Variants of a minibinder against the chaperone NapD

The target is the bacterial chaperone NapD: MNISSAIIYIAPERLDEACAALLRMAGVEIHARSAEGKVVVTLEDDDTNSAADKYVALHGVPGVASVAMVYQFSDDESVDTEEVEA

The starting binder is: SVRRLLRRAMEELRERPGEAVPAMAAALLQLPEDALREFAEATDRGGDAFIEVFERVFPGTLSDEDRREIRRVFRRHPRFARNLRRLIEALKNN

All structures and effects on binding described here are computed, and none has been measured.

Mutant 1. Changing binder proline 22 to tyrosine decreases predicted affinity relative to the starting design, which serves as the reference until a mutant betters it. Pro22, in helix 2, rests against His31 and Thr42 on the target's strands. With tyrosine there, the binder cannot be placed reliably on NapD. A plausible reading is that the site accommodates the compact proline ring but has little room for a projecting aromatic group.

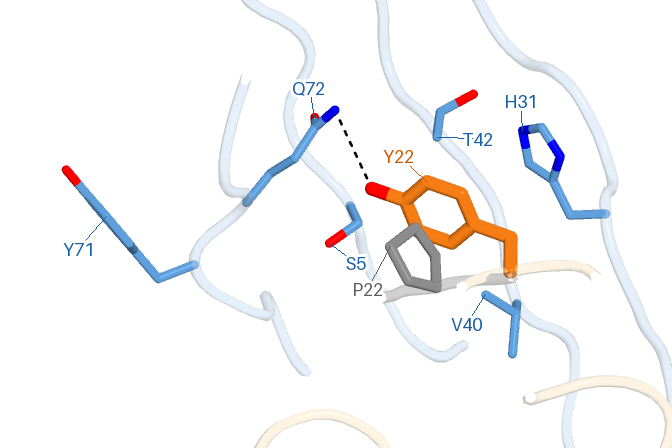
Binder proline 22 (gray, the old side chain) to tyrosine (orange, the new one), with target residues in blue, including His31 and Thr42. Throughout, dashed lines are the polar contacts of just the one model drawn; the text follows the consensus of the predictions, so the two can differ.

Mutant 2. Binder proline 78 to tryptophan, combined with asparagine 93 to phenylalanine, comes out behind in the prediction. Both positions belong to helix 6, where Pro78 lies against target Val84 and Asn93 only grazes target Tyr9 and Lys38. The mutant has no dependable bound arrangement. The added aromatic bulk may fit poorly, but the loss cannot be assigned to either change.

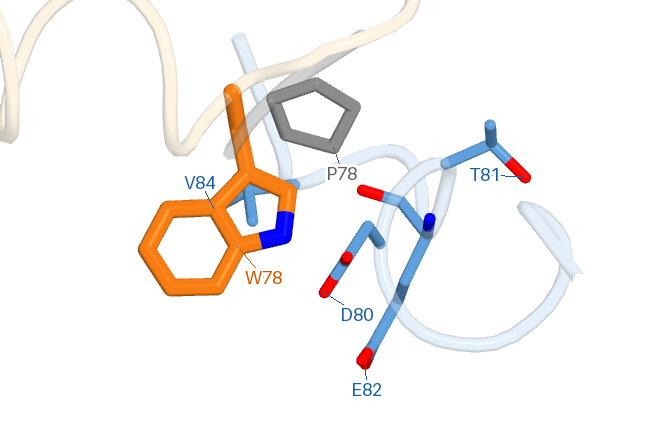
Binder proline 78 to tryptophan, with target Asp80, Thr81, Glu82 and Val84.

Mutant 3. The binder changes alanine 23 to asparagine and histidine 77 to valine are predicted to be tolerated, without gain, and are not kept. In helix 2, Asn23 turns a marginal contact with target His31 into a hydrogen bond. In a loop, Val77 gives up the histidine's faint contact with target Ser78. A new hydrogen bond often does little more than repay the cost of stripping water from its partners, which may be the case here.

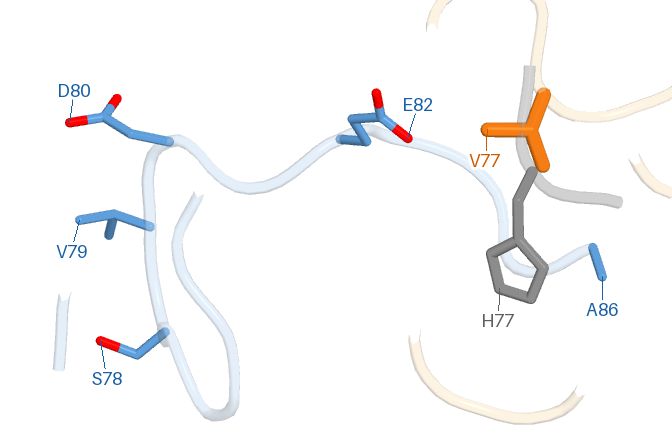
Binder histidine 77 to valine, with target residues including Ser78, Val79 and Asp80.

Mutant 4. With binder alanine 26 to histidine and arginine 76 to tyrosine, the modelled interaction gets weaker. The methyl group of Ala26, in helix 2, sits against target His31, whereas Arg76, in helix 5, has no lasting contact with NapD. Crowding at position 26 is therefore the likelier cause, although the changes are not separated and the mutant's placement is too uncertain to confirm it.

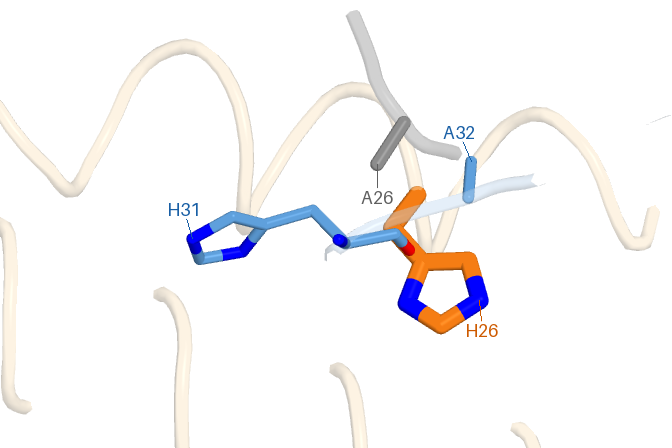
Binder alanine 26 to histidine, beside target His31 and Ala32.

Mutant 5. Binder valine 21 to leucine, together with glutamine 30 to valine, leaves predicted affinity about the same, and the reference stands. Leu21, in helix 2, leans on target Tyr71 as the valine does. In the following loop, Val30 cannot make the glutamine's hydrogen bond to the backbone of target Arg33. Binder Leu87 also loses touch with target Ile7. Either these lost contacts are worth little here or something offsets them.

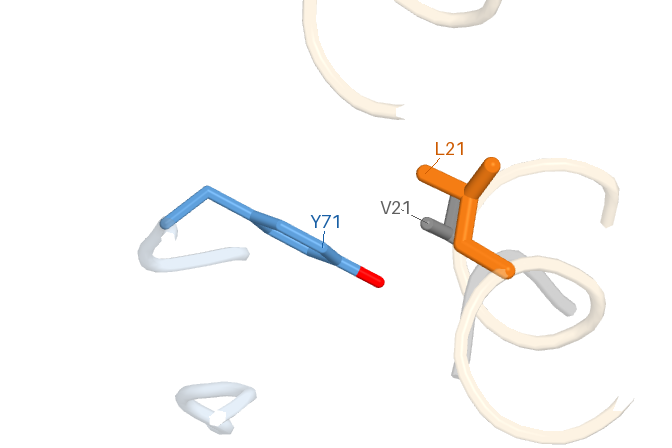
Binder valine 21 to leucine, beside target Tyr71.

Mutant 6. A binder carrying leucine 29 to tryptophan and arginine 76 to tyrosine is predicted to bind more weakly. Leu29, in helix 2, nestles among target Ala32, Arg33, Ser34, Lys38 and Val40, while binder Arg76 has no steady partner. No trustworthy complex emerges for the mutant. The broad, rigid indole may be a poor match for a patch that accepts leucine, though a contribution from position 76 cannot be excluded.

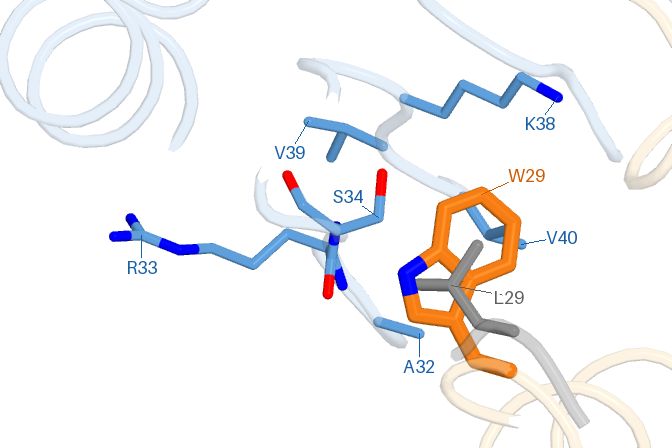
Binder leucine 29 to tryptophan, with target Ala32 to Ser34 and Lys38 to Val40.

Mutant 7. Binder proline 22 to lysine is predicted to be severely damaging. The ring that meets target His31 and Thr42 gives way to a long, charged chain, and the binder no longer settles into a well-defined position. Like tyrosine, lysine probably needs more room than the site offers. The cost of partly burying a charge could explain why it fares worse still.

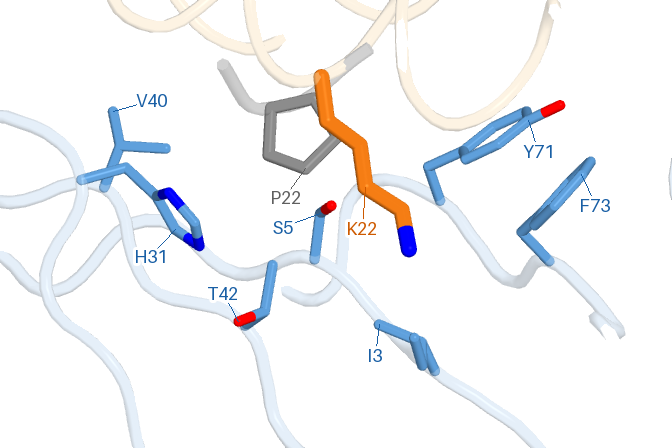
Binder proline 22 to lysine, with target residues including Ser5, His31, Val40 and Thr42.

Mutant 8. On its own, binder histidine 77 to isoleucine comes out about level in the prediction and is not retained. The loop histidine only brushes target Ser78, and isoleucine finds no stable contact. Taken with the valine in mutant 3, this suggests that position 77 contributes little to recognition.

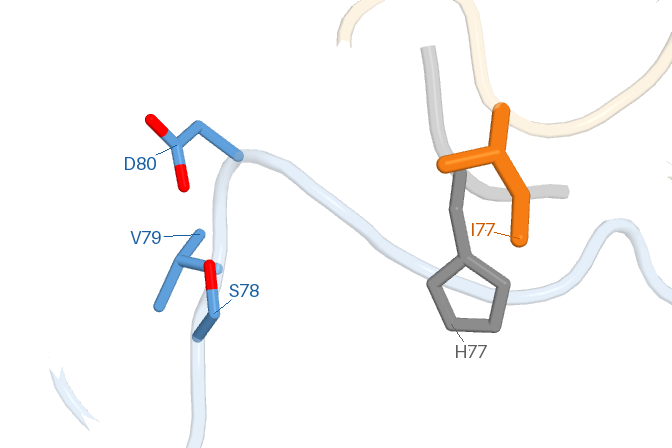
Binder histidine 77 to isoleucine, near target Ser78, Val79 and Asp80.

Mutant 9. With the binder change valine 21 to alanine, predicted affinity increases, and this mutant becomes the reference. The shorter side chain in helix 2 scarcely reaches target Tyr71, but in helix 6 binder Ala90 now meets target Ile7. Close contact with Tyr71 thus seems dispensable, in keeping with the lack of gain in the mutant bearing Leu21. Trimming the side chain may let the binder seat itself better elsewhere.

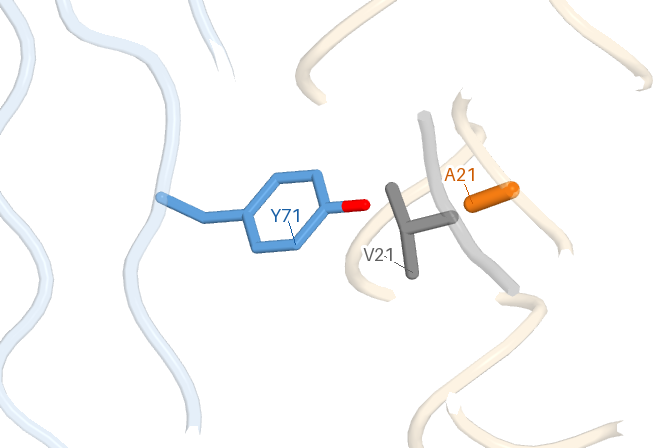
Binder valine 21 to alanine, beside target Tyr71.

Mutant 10. Pairing binder glutamate 19 to isoleucine with leucine 87 to serine makes the modelled interaction much weaker. In the reference, the loop residue Glu19 lies against target Phe73, close to the like charge of target Asp75. Binder Leu87, in helix 6, covers target Ile7 and Val70. The mutant's binding geometry is unresolved, but a small, polar serine would be expected to leave that hydrophobic surface poorly covered. The share due to position 19 is unknown.

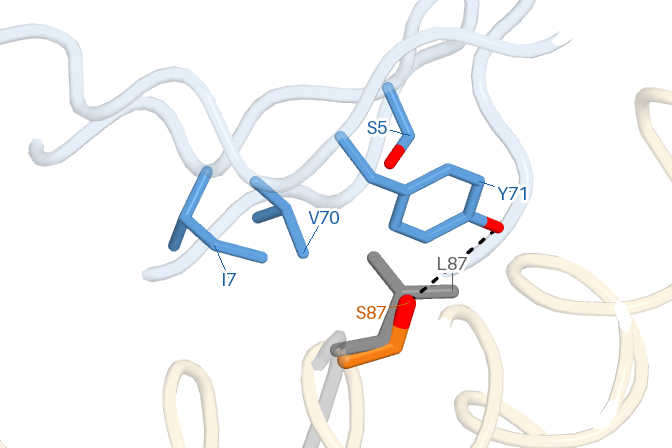
Binder leucine 87 to serine, with target Ser5, Ile7, Val70 and Tyr71.

Mutant 11. Binder glutamate 19 to leucine, with glutamine 30 to aspartate, comes out ahead in the prediction, and both loop changes join Ala21 in the reference. Leu19 contacts target Ile3 and Gln72 in place of Phe73, and the negative charge near target Asp75 is gone. Binder position 30 stays peripheral, with glutamine skimming target Arg33 and Ser34 and aspartate only Ser34. Elsewhere, binder Pro22 gains target Gln72 and binder Asn83 leaves target Tyr71. Relief of repulsion and new nonpolar contact at position 19 are a reasonable explanation, but neither change is tested alone.

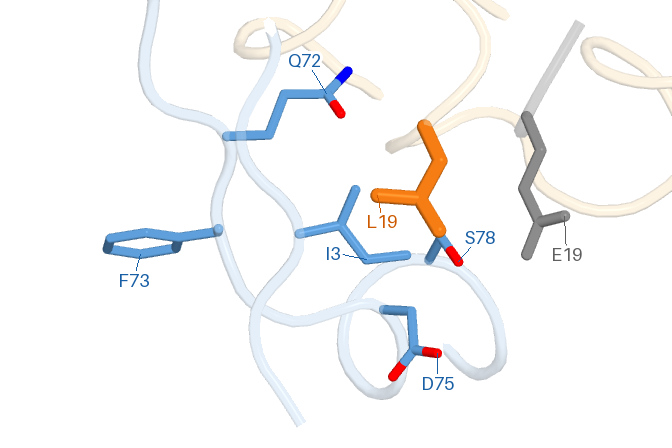
Binder glutamate 19 to leucine, with target residues including Ile3, Gln72, Phe73 and Asp75.

Mutant 12. After the binder changes glutamate 38 to arginine and leucine 87 to asparagine, predicted affinity decreases. Position 38, in helix 3, has no persistent target contact in either form. Leu87 spans target Ser5, Ile7 and Val70, whereas asparagine hydrogen-bonds to Ser5 and keeps Val70 but loses Ile7. Binder Asn83 regains target Tyr71, while binder Pro22 and Arg86 part from target Gln72 and Val70, respectively. The hydrogen bond appears to be a poor trade for hydrophobic coverage.

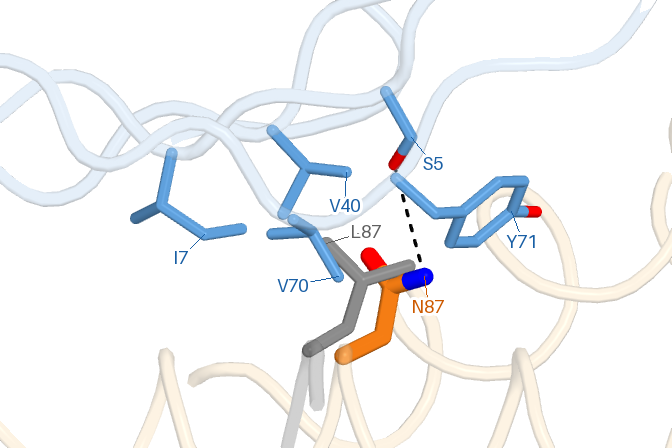
Binder leucine 87 to asparagine, with target residues including Ser5, Ile7 and Val70.

Mutant 13. Binder alanine 26 to threonine and arginine 79 to methionine are together predicted to be damaging. Thr26 keeps the contact with target His31 and extends to Ala32 and Val40. In helix 6, binder Met79 lies against target Phe73, where the arginine meets target Glu77. The binder shifts, bringing its Asp30 near the like charge of target Glu36. Either change could drive this movement, and the displacement and repulsion may outweigh the added contacts.

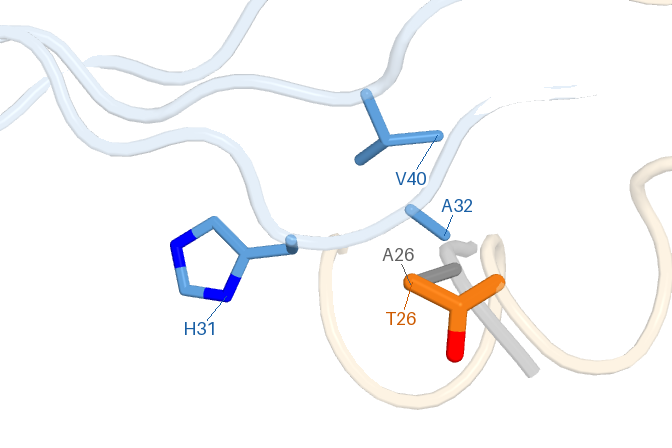
Binder alanine 26 to threonine, with target His31, Ala32 and Val40.

Mutant 14. The single binder change arginine 16 to tyrosine comes out behind in the prediction. Neither side chain at this loop position engages NapD consistently, so the contacts do not explain the result.

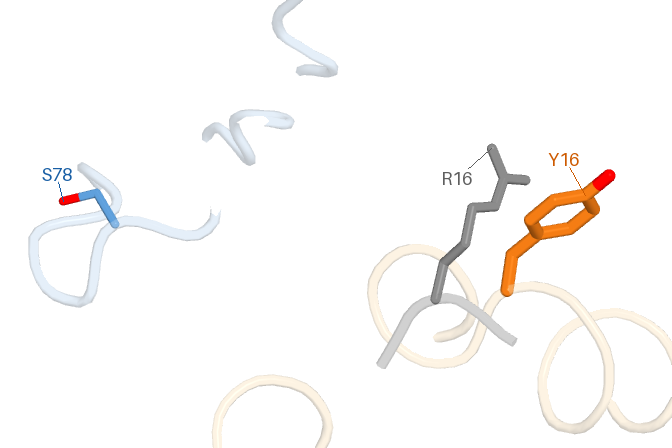
Binder arginine 16 to tyrosine, with target Ser78.

Mutant 15. With leucine 29 to isoleucine and alanine 90 to isoleucine, the binder is predicted to bind more tightly and becomes the reference. Ile29 keeps the leucine's contacts with target Ala32, Arg33, Ser34 and Lys38 and adds Val40. In helix 6, binder Ile90 preserves the alanine's contact with target Ile7 and its backbone hydrogen bond to target Tyr9, and now also presses against Tyr9 and Ala68. The binder's position adjusts as well. Both branched side chains appear to cover more of the target's strands, although their separate contributions are unknown.

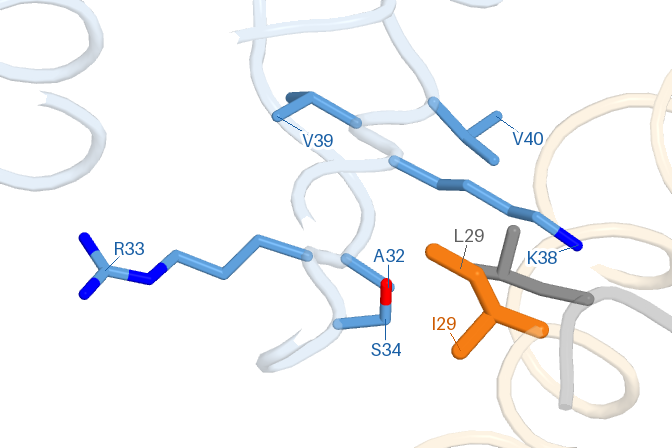
Binder leucine 29 to isoleucine, with target Ala32 to Ser34 and Lys38 to Val40.

Mutant 16. Changing binder alanine 20 to asparagine weakens the modelled interaction. Neither residue at this helix 2 position holds a contact with the target. Farther away, binder Arg82 gains a salt bridge to target Asp80, and binder Asn83 loses contact with target Gln72. These exchanges give no clear explanation, though asparagine's lower preference for helices may play a part.

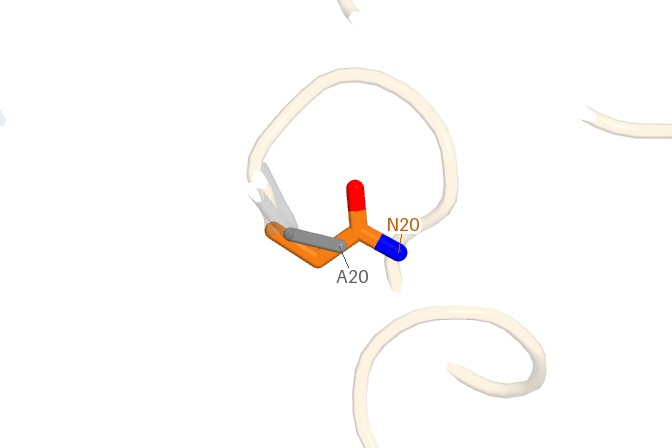
Binder alanine 20 to asparagine, with the old binder overlaid on the new arrangement and no target residue near enough to be drawn.

Mutant 17. When binder proline 22 to arginine accompanies leucine 87 to tryptophan, predicted affinity decreases sharply. In the reference, Pro22 meets target Ser5 and Thr42. Arginine instead lies along target His31, Val40 and Thr42 and hydrogen-bonds to His31. Binder Trp87 retains target Ser5, Ile7 and Val70 and adds Val40 and Gln72, with a hydrogen bond to the latter. The binder moves, so that its Asp30 meets target Ser34 and its Arg79 and Arg82 meet target Phe73. At the same time, binder Ala26, Ile29 and Asn83 separate from target His31, Val40 and Val70, respectively. The large side chains seem to win contacts at the expense of their neighbors' close fit.

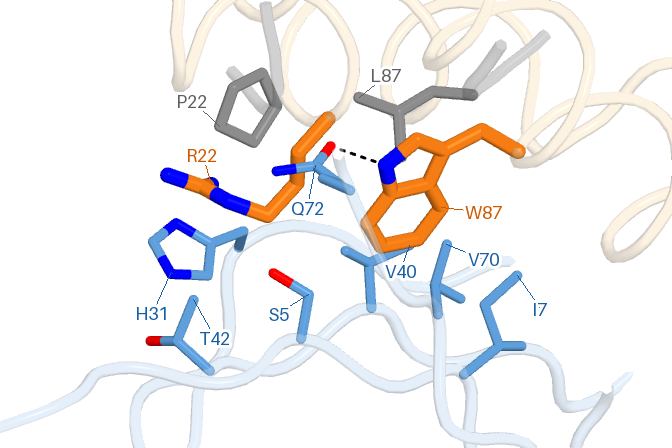
Binder leucine 87 to tryptophan and proline 22 to arginine, with target residues including Ile7, His31, Val40 and Gln72.

Mutant 18. Binder alanine 26 to tyrosine, with isoleucine 29 to aspartate, falls far behind in the prediction. In the reference these helix 2 residues share target Val40, with Ala26 also against target His31 and Ile29 against target Ala32 to Ser34 and Lys38. The mutant yields no credible bound structure. Tyrosine probably crowds a close approach, and aspartate would put a charge where a hydrocarbon fits, so either or both may be responsible.

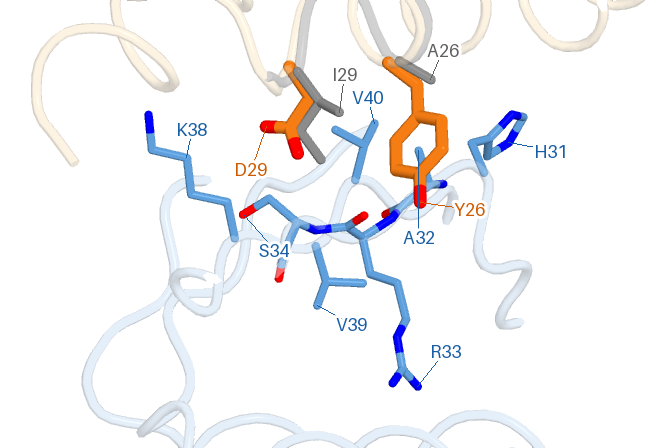
Binder alanine 26 to tyrosine and isoleucine 29 to aspartate, overlaid on the reference complex, with target His31 to Ser34 and Lys38 to Val40.

The best design of the series is mutant 15, which is predicted to bind much more tightly than the starting binder and has a confidently modelled interface. It carries glutamate 19 to leucine, valine 21 to alanine, leucine 29 to isoleucine, glutamine 30 to aspartate and alanine 90 to isoleucine.

Its sequence is: SVRRLLRRAMEELRERPGLAAPAMAAALIDLPEDALREFAEATDRGGDAFIEVFERVFPGTLSDEDRREIRRVFRRHPRFARNLRRLIEILKNN

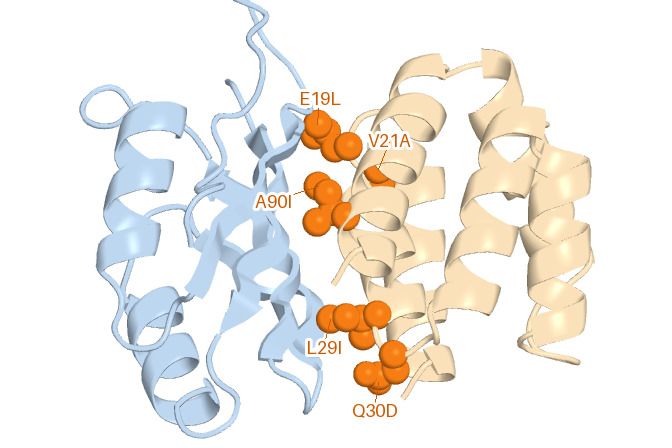
The whole final complex, with NapD in pale blue, the binder in pale orange and the side chains that differ from the start as orange spheres.

Against NapD, the predictions favor a close, largely nonpolar fit of binder helices 2 and 6 across the target's strands. On helix 2, this means a compact Pro22 against target Ser5 and Thr42, a small Ala26 against target His31 and Val40, and an aliphatic Ile29 on the patch around target Ala32, Lys38 and Val40. At binder position 21, alanine is preferred to valine.

On helix 6, the predictions favor medium-sized hydrophobic side chains. Binder Leu87, Ile90 and Leu91 converge on target Ile7, with Leu87 also covering target Val70 and Ile90 covering target Tyr9 and Ala68. Backbone hydrogen bonds link binder Ile90 to target Tyr9 and binder Leu91 to target Lys38, while binder Leu5, Asn83, Arg86 and Asn94 complete the interface.

The predictions disfavor large or charged residues at binder position 22. On the less direct evidence of paired changes, they also disfavor enlarging position 26, placing polar residues or tryptophan at 29 or 87, and bringing acidic side chains close to target Asp75 or Glu36. Overall, they reward snug hydrocarbon coverage of the strands more than additional bulk or hydrogen bonds.